# Reshaping a nanobody against a bacterial peroxiredoxin

The target, a peroxiredoxin from Acidobacteriota: MKIKVGDMAPDFTLLQYDGQAVKPVSLHEFKGKKSVALAFFVFAFTGGWANLAKLEGADTQVLGVSVDSPFANHAFAMQNGITFPLLGDMDAKAIKAYGLEKEYHIGGATMASARRATFLIDKEGKVVEEQVDKEAVDPTKIVDACQLRKTAK

The starting nanobody: QVQLQESGGGSVQAGGSLRLSCVASGSTSSINEMDWYRQAPGKQRELVAGIDRIGLIEYGDFVKGRFTISRDNAKNTVYLQMDSLKPEDTAVYYCAAETSGYFGPGPDYWGHGTQVTVSS

Here is the predicted structure of the unmutated complex.
């Protein structure tokens, strides 16, 4: 099922490792408190190094999601200076709920992971902006939408 | 400072094969991923295939096993082997290079494109 602007964002509870403890992070915990910039990525340590931390603030939480374990995601965050939580969706439940599952190939193996995607989710839990695949490679729409919401609120 | 040159396009009958090549030059050590995109008249440009520095490969949904991307690092060249071609594959095929990362803006550099025409 594809998520569209105007839909309620599917809820999840996923794990973050922060270097000390494994902590659950649920999308619903931000309702009434912060907008969420939710970014799905393919695999930790593959490709480059983009960082969306500049979107974080008093009114916006950035969350990254991939199929990697929270421990791998923590190491990836440390290596690349990523300061926002990277959550492990190892059974791809959130990825499937967002309609983002895609096959990738390496060394003769096939692996499932997320399409690259970024969603801006308002304080009521509604998707107000999305960029999937080619749109997600340019986060300008998400950055602009996030900044406008900060100044309006 | 990256330049991309496609070759291997042309006309072929449905069911035929073509092999596209893209040679990268310039600051090639900065390339993290090389991709093939295509654009048919009146349609948006769409990803055909991508291959990153470690060999992780992605295909567009429409490919369904008919195309294969590969890379020769020594020649800074990527290839697209296109088999079982259909008239719907008629498009300009573009090579692209990504020097930015996991959440980044996508391809930074584009070739000029090569025409592929598939006759029924």
């Amino acid at each position: 099922m594809k998520i569209k602007v105007g839909d309620m964002a599917p809820d999840f509870t996923l794990l973050q490792y922060d270097g000390q403890a494994v902590k659950p992070v649920s999308l619903h915990e931000f309702k009434g408190k912060k907008s969420v910039a939710l970014a799905f990525f393919v695999f930790a340590f593959t490709g480059g190094w983009a960082n969306l931390a500049k979107l974080e603030g008093a009114d916006t939480q950035v969350l990254g999601v991939s199929v990697d374990s929270p421990f791998a995601n923590h190491a990836f965050a440390m290596q690349n200076g990523i300061t926002f939580p990277l959550l492990g969706d190892m059974d791809a439940k959130a990825i499937k709920a967002y309609g983002l599952e895609k096959e990738y190939h390496i060394g003769g193996a096939t692996m499932a992971s997320a399409r690259r995607a970024t969603f801006l989710i308002d304080k009521e839990g509604k998707v107000v902006e999305e960029q999937v695949d080619k749109e997600a490679v340019d986060p300008t729409k998400i950055v602009d939408a996030c900044q406008l919401r900060k100044t309006a609120k | 400072q990256v330049q991309l040159q496609e070759s291997g396009g042309g006309s072929v009958q449905a069911g035929g094969s073509l092999r596209l090549s893209c040679v990268a030059s310039g600051s090639t050590s900065s390339i993290n991923e090389m991709d093939w995109y295509r654009q048919a008249p009146g349609k948006q440009r769409e990803l055909v295939a991508g291959i990153d520095r470690i060999g992780l490969i992605e295909y567009g949904d429409f490919v369904k096993g008919r195309f294969t991307i590969s890379r020769d690092n020594a020649k800074n060249t990527v290839y697209l082997q296109m088999d079982s071609l259909k008239p719907e594959d008629t498009a300009v095929y573009y090579c692209a290079a990504e020097t930015s990362g996991y959440f980044g803006p996508g391809p930074d550099y584009w070739g000029h494109g090569t025409q592929v025409t598939v006759s029924s």

The site included a target loop around Phe43 to Trp49, a strand from Lys102 to Ile106, and Arg116 and Lys134. The binder initially laid CDR2 along the strand, set two CDR3 aromatics in and around the loop, and rested framework residues on Lys134. Numbering runs sequentially along each chain, without an antibody scheme.

All structures and binding effects here were predicted by computation, and none was measured. Each step changed the best design so far, called the template, which was replaced only when a variant improved on it.

## The CDR2 edge and the CDR3 aromatics

The first step changed Gly55 to Ala and Ile57 to Leu. Gly55 grazed the target's His105 and Ile106, while Ile57 lay against His105 and shared a backbone hydrogen bond with it. When introduced into the binder, the pair was predicted to impair binding severely. No reliable pose emerged. Both changes may have disturbed the backbone pairing, since glycine permits tight turns and isoleucine favors extended strands.

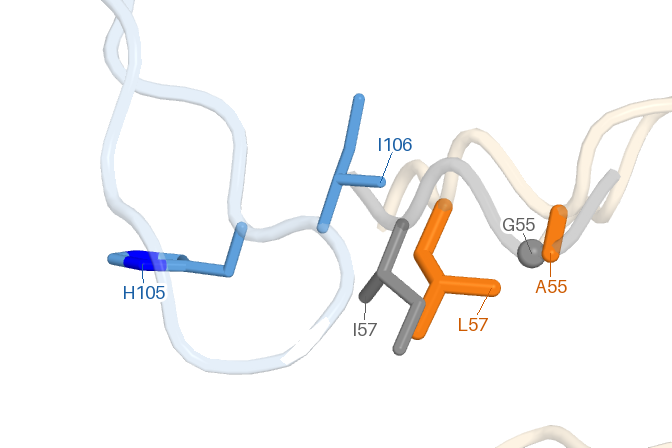
Gly55 to Ala and Ile57 to Leu by the target's His105 and Ile106, with old side chains gray, new ones orange and target residues blue. Only one of the repeated predictions is pictured each time, with dashes for its possible hydrogen bonds; the text counts only contacts that most of the models share.

Next came Tyr102 to Phe. The tyrosine lay along target residues Phe45 to Trp49 and Phe76, hydrogen bonding to the backbone of Phe45 and Thr46. The variant was likely a better binder and became the template. Phe102 contacted the target's Phe41, Gly48, Trp49 and Phe76 and made a backbone hydrogen bond with Gly48, while binder Glu58 gained a salt bridge to Lys134. The tyrosine hydroxyl seemed dispensable in these largely nonpolar surroundings.

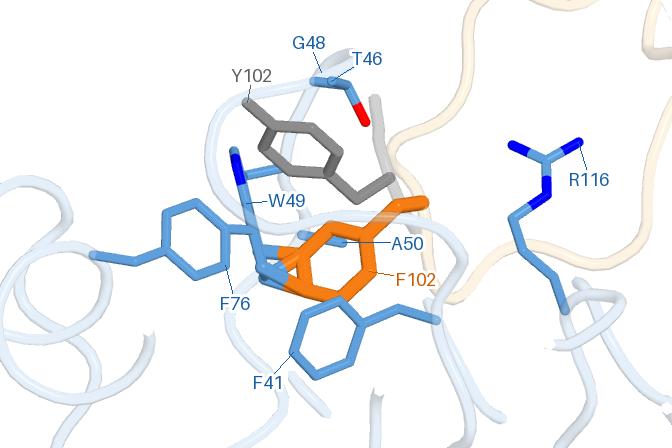
Tyr102 to Phe among the target's Phe41, Gly48, Trp49 and Phe76.

Asn32 to Tyr was paired with Pro105 to His. Asn32 brushed the target's Gly48, and Pro105 rested on its Ala145. In the modelled complex, this combination reduced affinity sharply. The binder's position became uncertain. Losing proline's rigidity may have loosened CDR3, though neither change was tested alone.

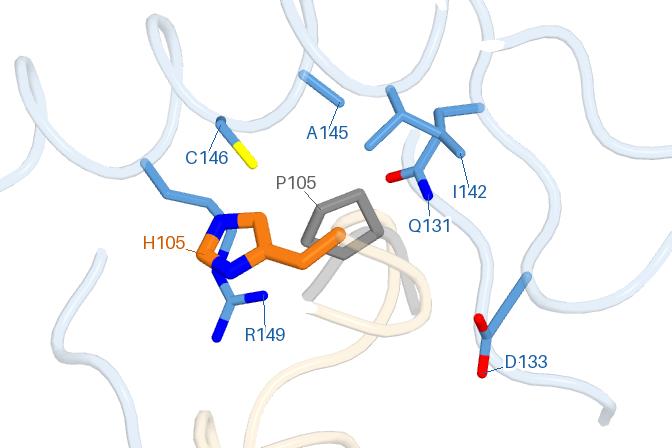
Pro105 to His near the target's Asp133, Ala145 and Arg149, with the variant laid onto the earlier pose.

Leu56 to Ala came with Gly104 to His. Leu56 nestled against the target's Phe43, Tyr104 and Ile106, whereas Gly104 only skimmed its Asp133. The variant probably bound far less strongly, and no convincing complex formed. Alanine would leave that hydrophobic patch underfilled, and histidine could restrict the CDR3 backbone.

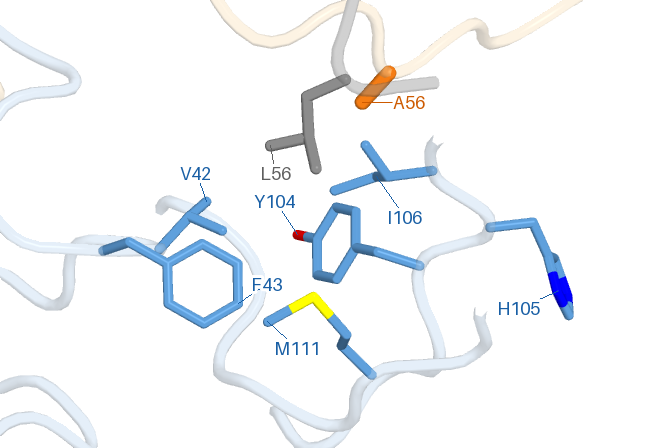
Leu56 to Ala beside the target's Phe43, Tyr104 and Ile106.

Another step combined Asn32 to Gln, next to the target's Gly48, with Ile57 to Tyr, at the backbone pairing with its His105. Together they were predicted to weaken binding greatly. With no dependable pose to inspect, the cause stayed open, although this was again a loss involving Ile57.

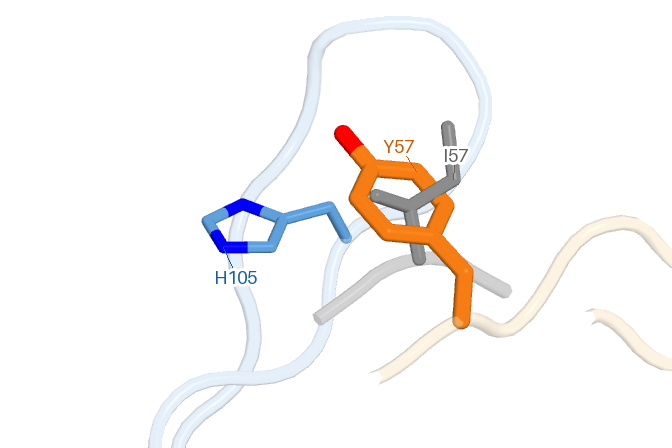
Ile57 to Tyr next to the target's His105.

Phe103 to Ile and Gly104 to Gln followed. Phe103 sat among the target's Ala39, Phe41, Trp49, Leu52 and Phe84, and Gly104 lightly met its Asp133. The result was likely a much poorer binder than the template, with no settled placement. The loop may have needed glycine's flexibility at 104, but the lost ring could also have contributed.

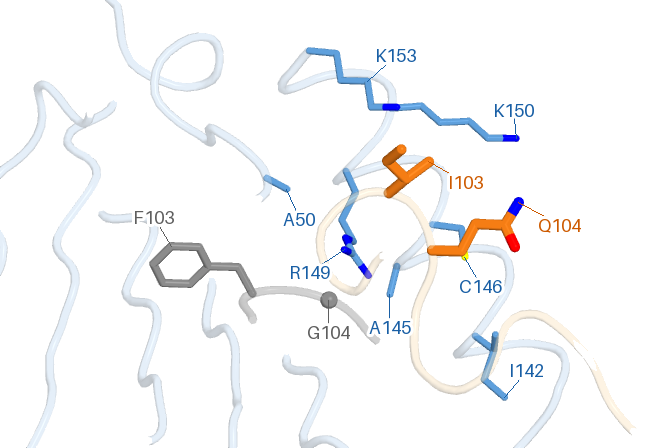
Phe103 to Ile and Gly104 to Gln near the target's Ala50, Ala145 and Arg149, with the variant laid onto the earlier pose.

## Around the Phe43 and Tyr104 patch

Asp52 to Phe was tried with Phe103 to Tyr. Asp52 had no consistent contact, and Phe103 occupied its hydrophobic cluster on the target. The pair was computed to enhance affinity, and both changes entered the template. Phe52 lightly touched the target's Val42, Tyr104, Arg116 and Lys134, while Tyr103 lay on Ala50 and Leu52. Some contacts disappeared, including binder Glu98's salt bridge to Lys134. Replacing an unpartnered charge with a ring near nonpolar surface may have helped, but the credit belonged to the pair.

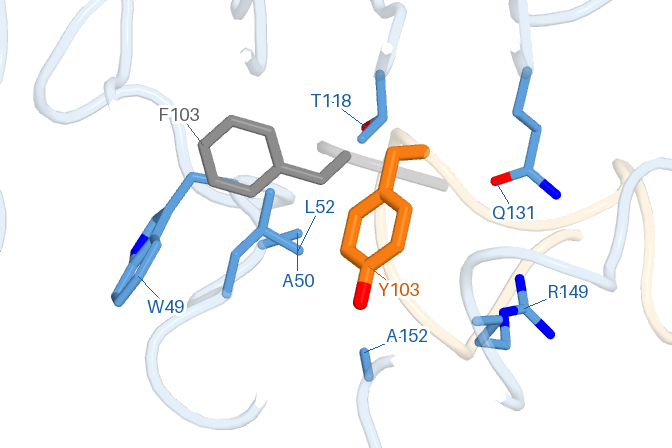
Phe103 to Tyr near the target's Trp49, Ala50 and Leu52.

Glu33 to Tyr was then combined with Leu56 to Ile. Glu33 formed salt bridges with the target's Arg116 and Lys134 but sat near its like-charged Asp133; Leu56 covered Phe43, Tyr104 and Ile106. This variant probably bound much more weakly. The pose shifted, with Tyr33 lying against Arg116 and Lys134 and hydrogen bonding to the latter. Ile56 kept leucine's partners and added the target's Met111. Isoleucine branches closer to the backbone and may have fitted less comfortably despite those contacts.

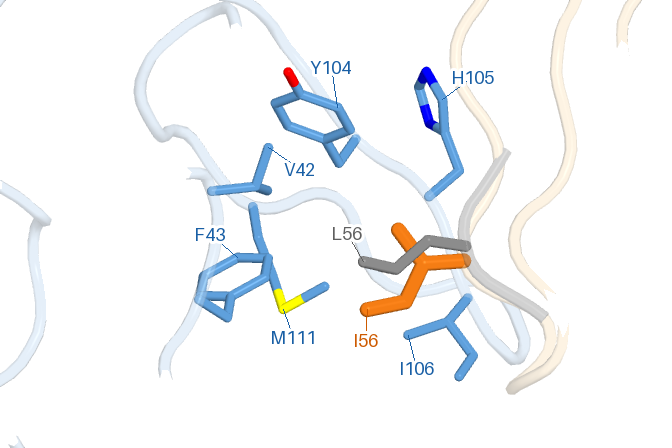
Leu56 to Ile among the target's Phe43, Tyr104, Ile106 and Met111.

The next changes were Tyr59 to Glu and Gly101 to Arg. Tyr59 leaned on the target's His105 and hydrogen bonded through its backbone to Lys102, while Gly101 grazed Gly48. In this binder, they had essentially no predicted effect on binding, and the template stayed. Glu59 preserved both interactions, Arg101 only skimmed the target's Gly48 to Ala50, and binder Glu98 regained its bridge to Lys134. A backbone contact can survive a very different side chain, which may explain the tolerance at 59.

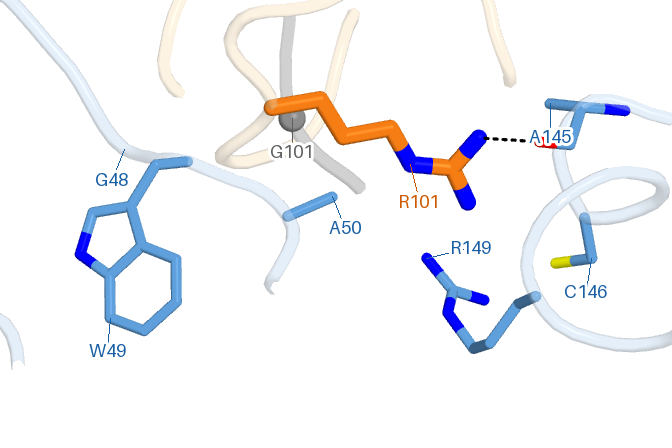
Gly101 to Arg near the target's Gly48, Trp49 and Ala50.

Leu56 to Trp was tested alone, on the patch formed by the target's Phe43, Tyr104 and Ile106. It likely made a far poorer binder than the template. No trustworthy pose remained, suggesting that the large indole did not fit and that hydrophobicity alone was insufficient.

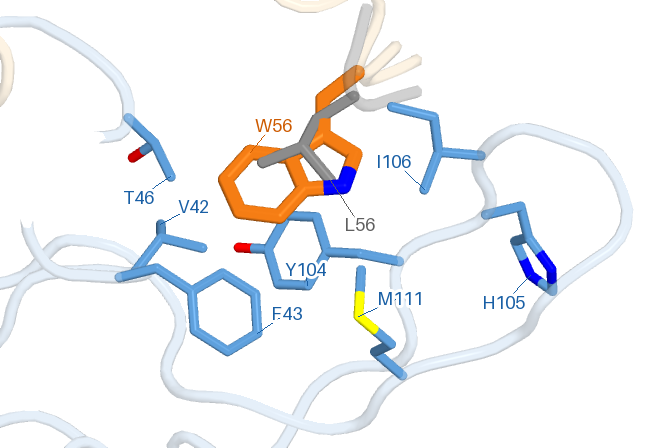
Leu56 to Trp by the target's Phe43, Tyr104 and Ile106.

Gly55 to Asp accompanied Leu56 to Val. Gly55 brushed the target's His105 and Ile106, beside the patch that Leu56 covered. For the modelled complex, this was an affinity-reducing pair. Asp55 remained peripheral, and Val56 kept Tyr104 and Ile106 but lost Phe43. Valine's shorter reach was a plausible cause, though losing the glycine may also have mattered.

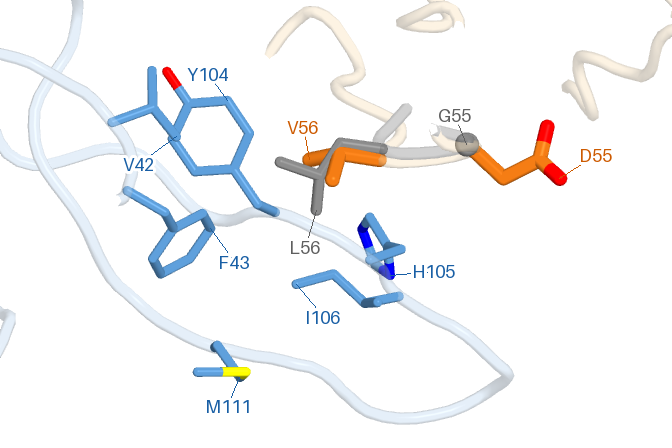
Leu56 to Val and Gly55 to Asp near the target's Phe43, Tyr104, His105 and Ile106.

## Between the Gly48 loop and Lys134

Phe102 to Gly and Tyr103 to Arg were made together. In this template, Phe102 rested on the target's Arg116 and shared a backbone hydrogen bond with Gly48, while Tyr103 contacted Ala50 and Leu52. The variant probably bound about as strongly and was not carried forward. The pose moved: Gly102 hydrogen bonded to the target's Lys54, and Arg103 approached the like-charged Arg149. Binder Pro105 and Gly106 picked up the target's Asp133, so CDR3 may have offset the missing rings by settling elsewhere.

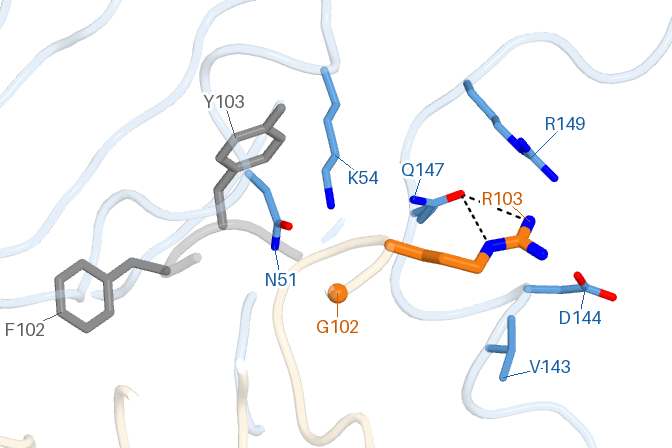
Phe102 to Gly and Tyr103 to Arg near the target's Asn51, Lys54 and Arg149, with the old binder laid onto the new pose.

Phe52 to Leu altered a residue in light contact with the target's Val42, Tyr104, Arg116 and Lys134. On its own, it was predicted to impair binding. Leu52 merely grazed the target's Thr46, the pose shifted, and binder Glu33 lost its bridge to Arg116, although other salt bridges formed. The ring seemed to help seat the binder more than its faint contacts suggested.

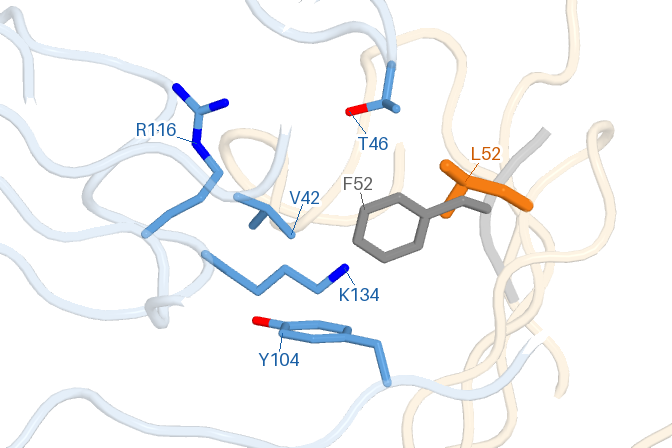
Phe52 to Leu among the target's Val42, Thr46, Tyr104, Arg116 and Lys134.

Glu33 to Tyr returned, now with Pro107 to Asn. Glu33 bridged to the target's Arg116 and Lys134 close to Asp133, and Pro107 had no lasting contact. This was likely a better binder, and it became the template. In a shifted pose, Tyr33 just reached Arg116 and Lys134, and Asn107 brushed the target's Val137. Binder Glu98 engaged Lys134 and Val137, and binder Tyr37 settled on Lys134. Less repulsion from Asp133 or a freer CDR3 could explain the gain. The result also cast suspicion on Ile56 in the earlier Tyr33 pairing.

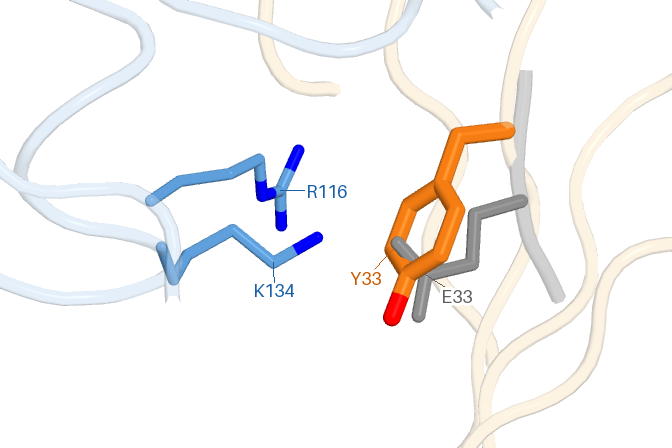
Glu33 to Tyr beside the target's Arg116 and Lys134.

Two reversions followed, Tyr33 to Glu and Tyr103 to Phe. Tyr33 skimmed the target's Arg116 and Lys134, while Tyr103 now lay against Ala53, Asn80 and Gly81, hydrogen bonding to Gly81's backbone. In the computed complex, the pair lowered affinity, and the template stood. Glu33 recovered a salt bridge with Arg116, but binder Glu98 lost its bridge to Lys134. Phe103 contacted the target's Asn51, Asn80 and Ile82, with a backbone hydrogen bond to Asn51. The restored charge apparently did not make up for the lost interactions.

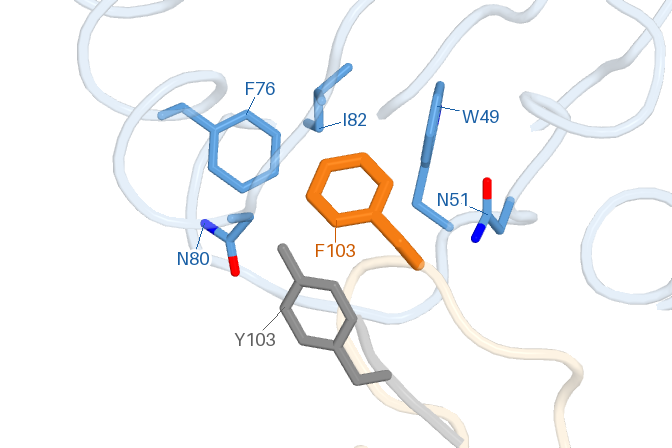
Tyr103 to Phe near the target's Asn51, Asn80 and Ile82, with the old binder laid onto the new pose.

Tyr33 to Phe was paired with Phe52 to Leu. Tyr33 lightly met the target's Arg116 and Lys134, and Phe52 skimmed Val42, Thr46 to Gly48, and Tyr104. The variant probably bound far less strongly. Phe33 pressed against Gly48 and Arg116, Leu52 against Thr46, and binder Glu98 lost the target's Val137. Leu52 had already been unfavorable alone, but the contacts did not explain the size of this drop.

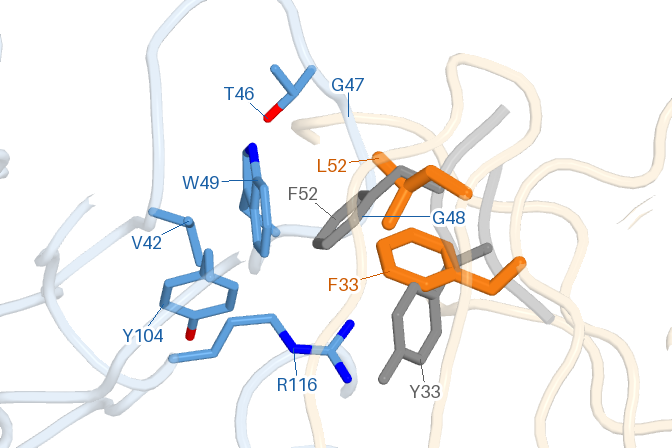
Tyr33 to Phe and Phe52 to Leu near the target's Thr46, Gly48 and Arg116.

Asn32 to Tyr was combined with Phe102 to Thr. Asn32 grazed the target's Gly48, and Phe102 lay against its Trp49, Phe76 and Ile82. Introduced together, the changes were predicted to improve binding, and both were kept. Tyr32 covered the target's Gly47 and Gly48, while Thr102 retained Trp49. Binder Phe52 settled onto Val42 and Thr46, and binder Gly101 gained a backbone hydrogen bond with Gly48. Glycines leave a flat surface that suits a ring, and the smaller threonine may have let the loops approach, though neither effect was isolated.

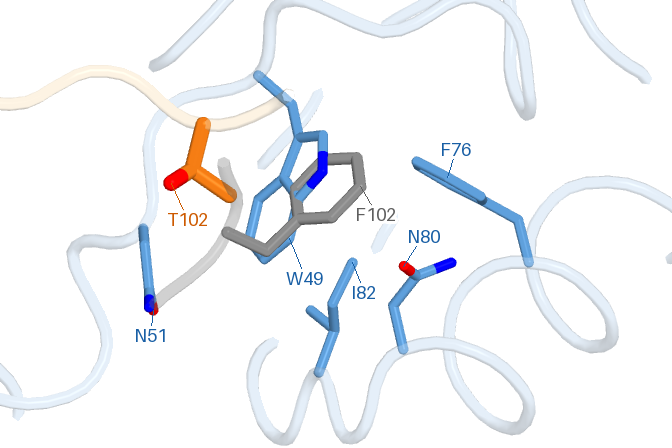
Phe102 to Thr near the target's Trp49, Phe76 and Ile82.

## The whole interface

That variant was the best overall, predicted to bind far better than the start, with a confidently modelled interface. Its sequence: QVQLQESGGGSVQAGGSLRLSCVASGSTSSIYYMDWYRQAPGKQRELVAGIFRIGLIEYGDFVKGRFTISRDNAKNTVYLQMDSLKPEDTAVYYCAAETSGTYGPGNDYWGHGTQVTVSS

It carried Asn32 to Tyr, Glu33 to Tyr, Asp52 to Phe, Tyr102 to Thr, Phe103 to Tyr and Pro107 to Asn.

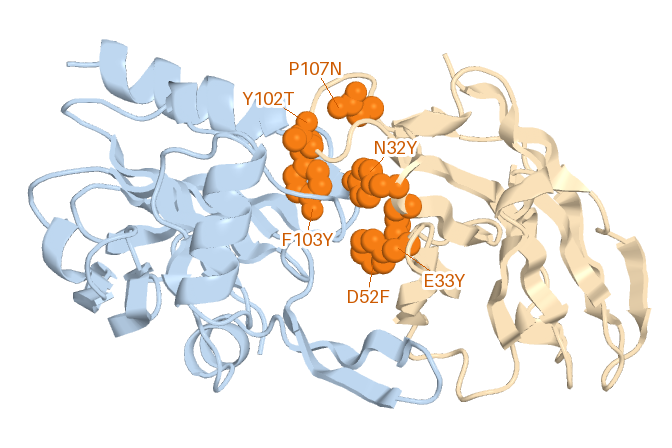
The final complex, with the target pale blue, the binder pale orange and side chains that differ from the start as orange spheres.

Along the target's strand, the predictions favor an intact CDR2 edge, with Leu56 on Phe43, Tyr104 and Ile106, Ile57 paired with His105, and Glu58 bridging to Lys102. Leucine's shape appears important, since every variant with a smaller, larger or differently branched residue at 56 fared worse. Replacing binder Gly55, Ile57, Gly104 or Pro105 also looks risky, though each was changed only in a pair.

On the target's loop, they favor Phe over Leu at binder position 52, against Val42 and Thr46. The best design placed Tyr32 over the target's glycines and Tyr103 between that loop and Ala136 to Pro139, while position 102 needed no ring. CDR3 contacts varied between models, so those details are less certain.

Around the target's Arg116 and Lys134, the predictions favor well-placed acids: binder Glu98 bridged to both, and binder Asp35 and Asp108 to Lys134, with Tyr37 and Trp110 packed alongside. They give no support to adding charge indiscriminately, because the best design had uncharged aromatics at 33 and 52, where the start had acids.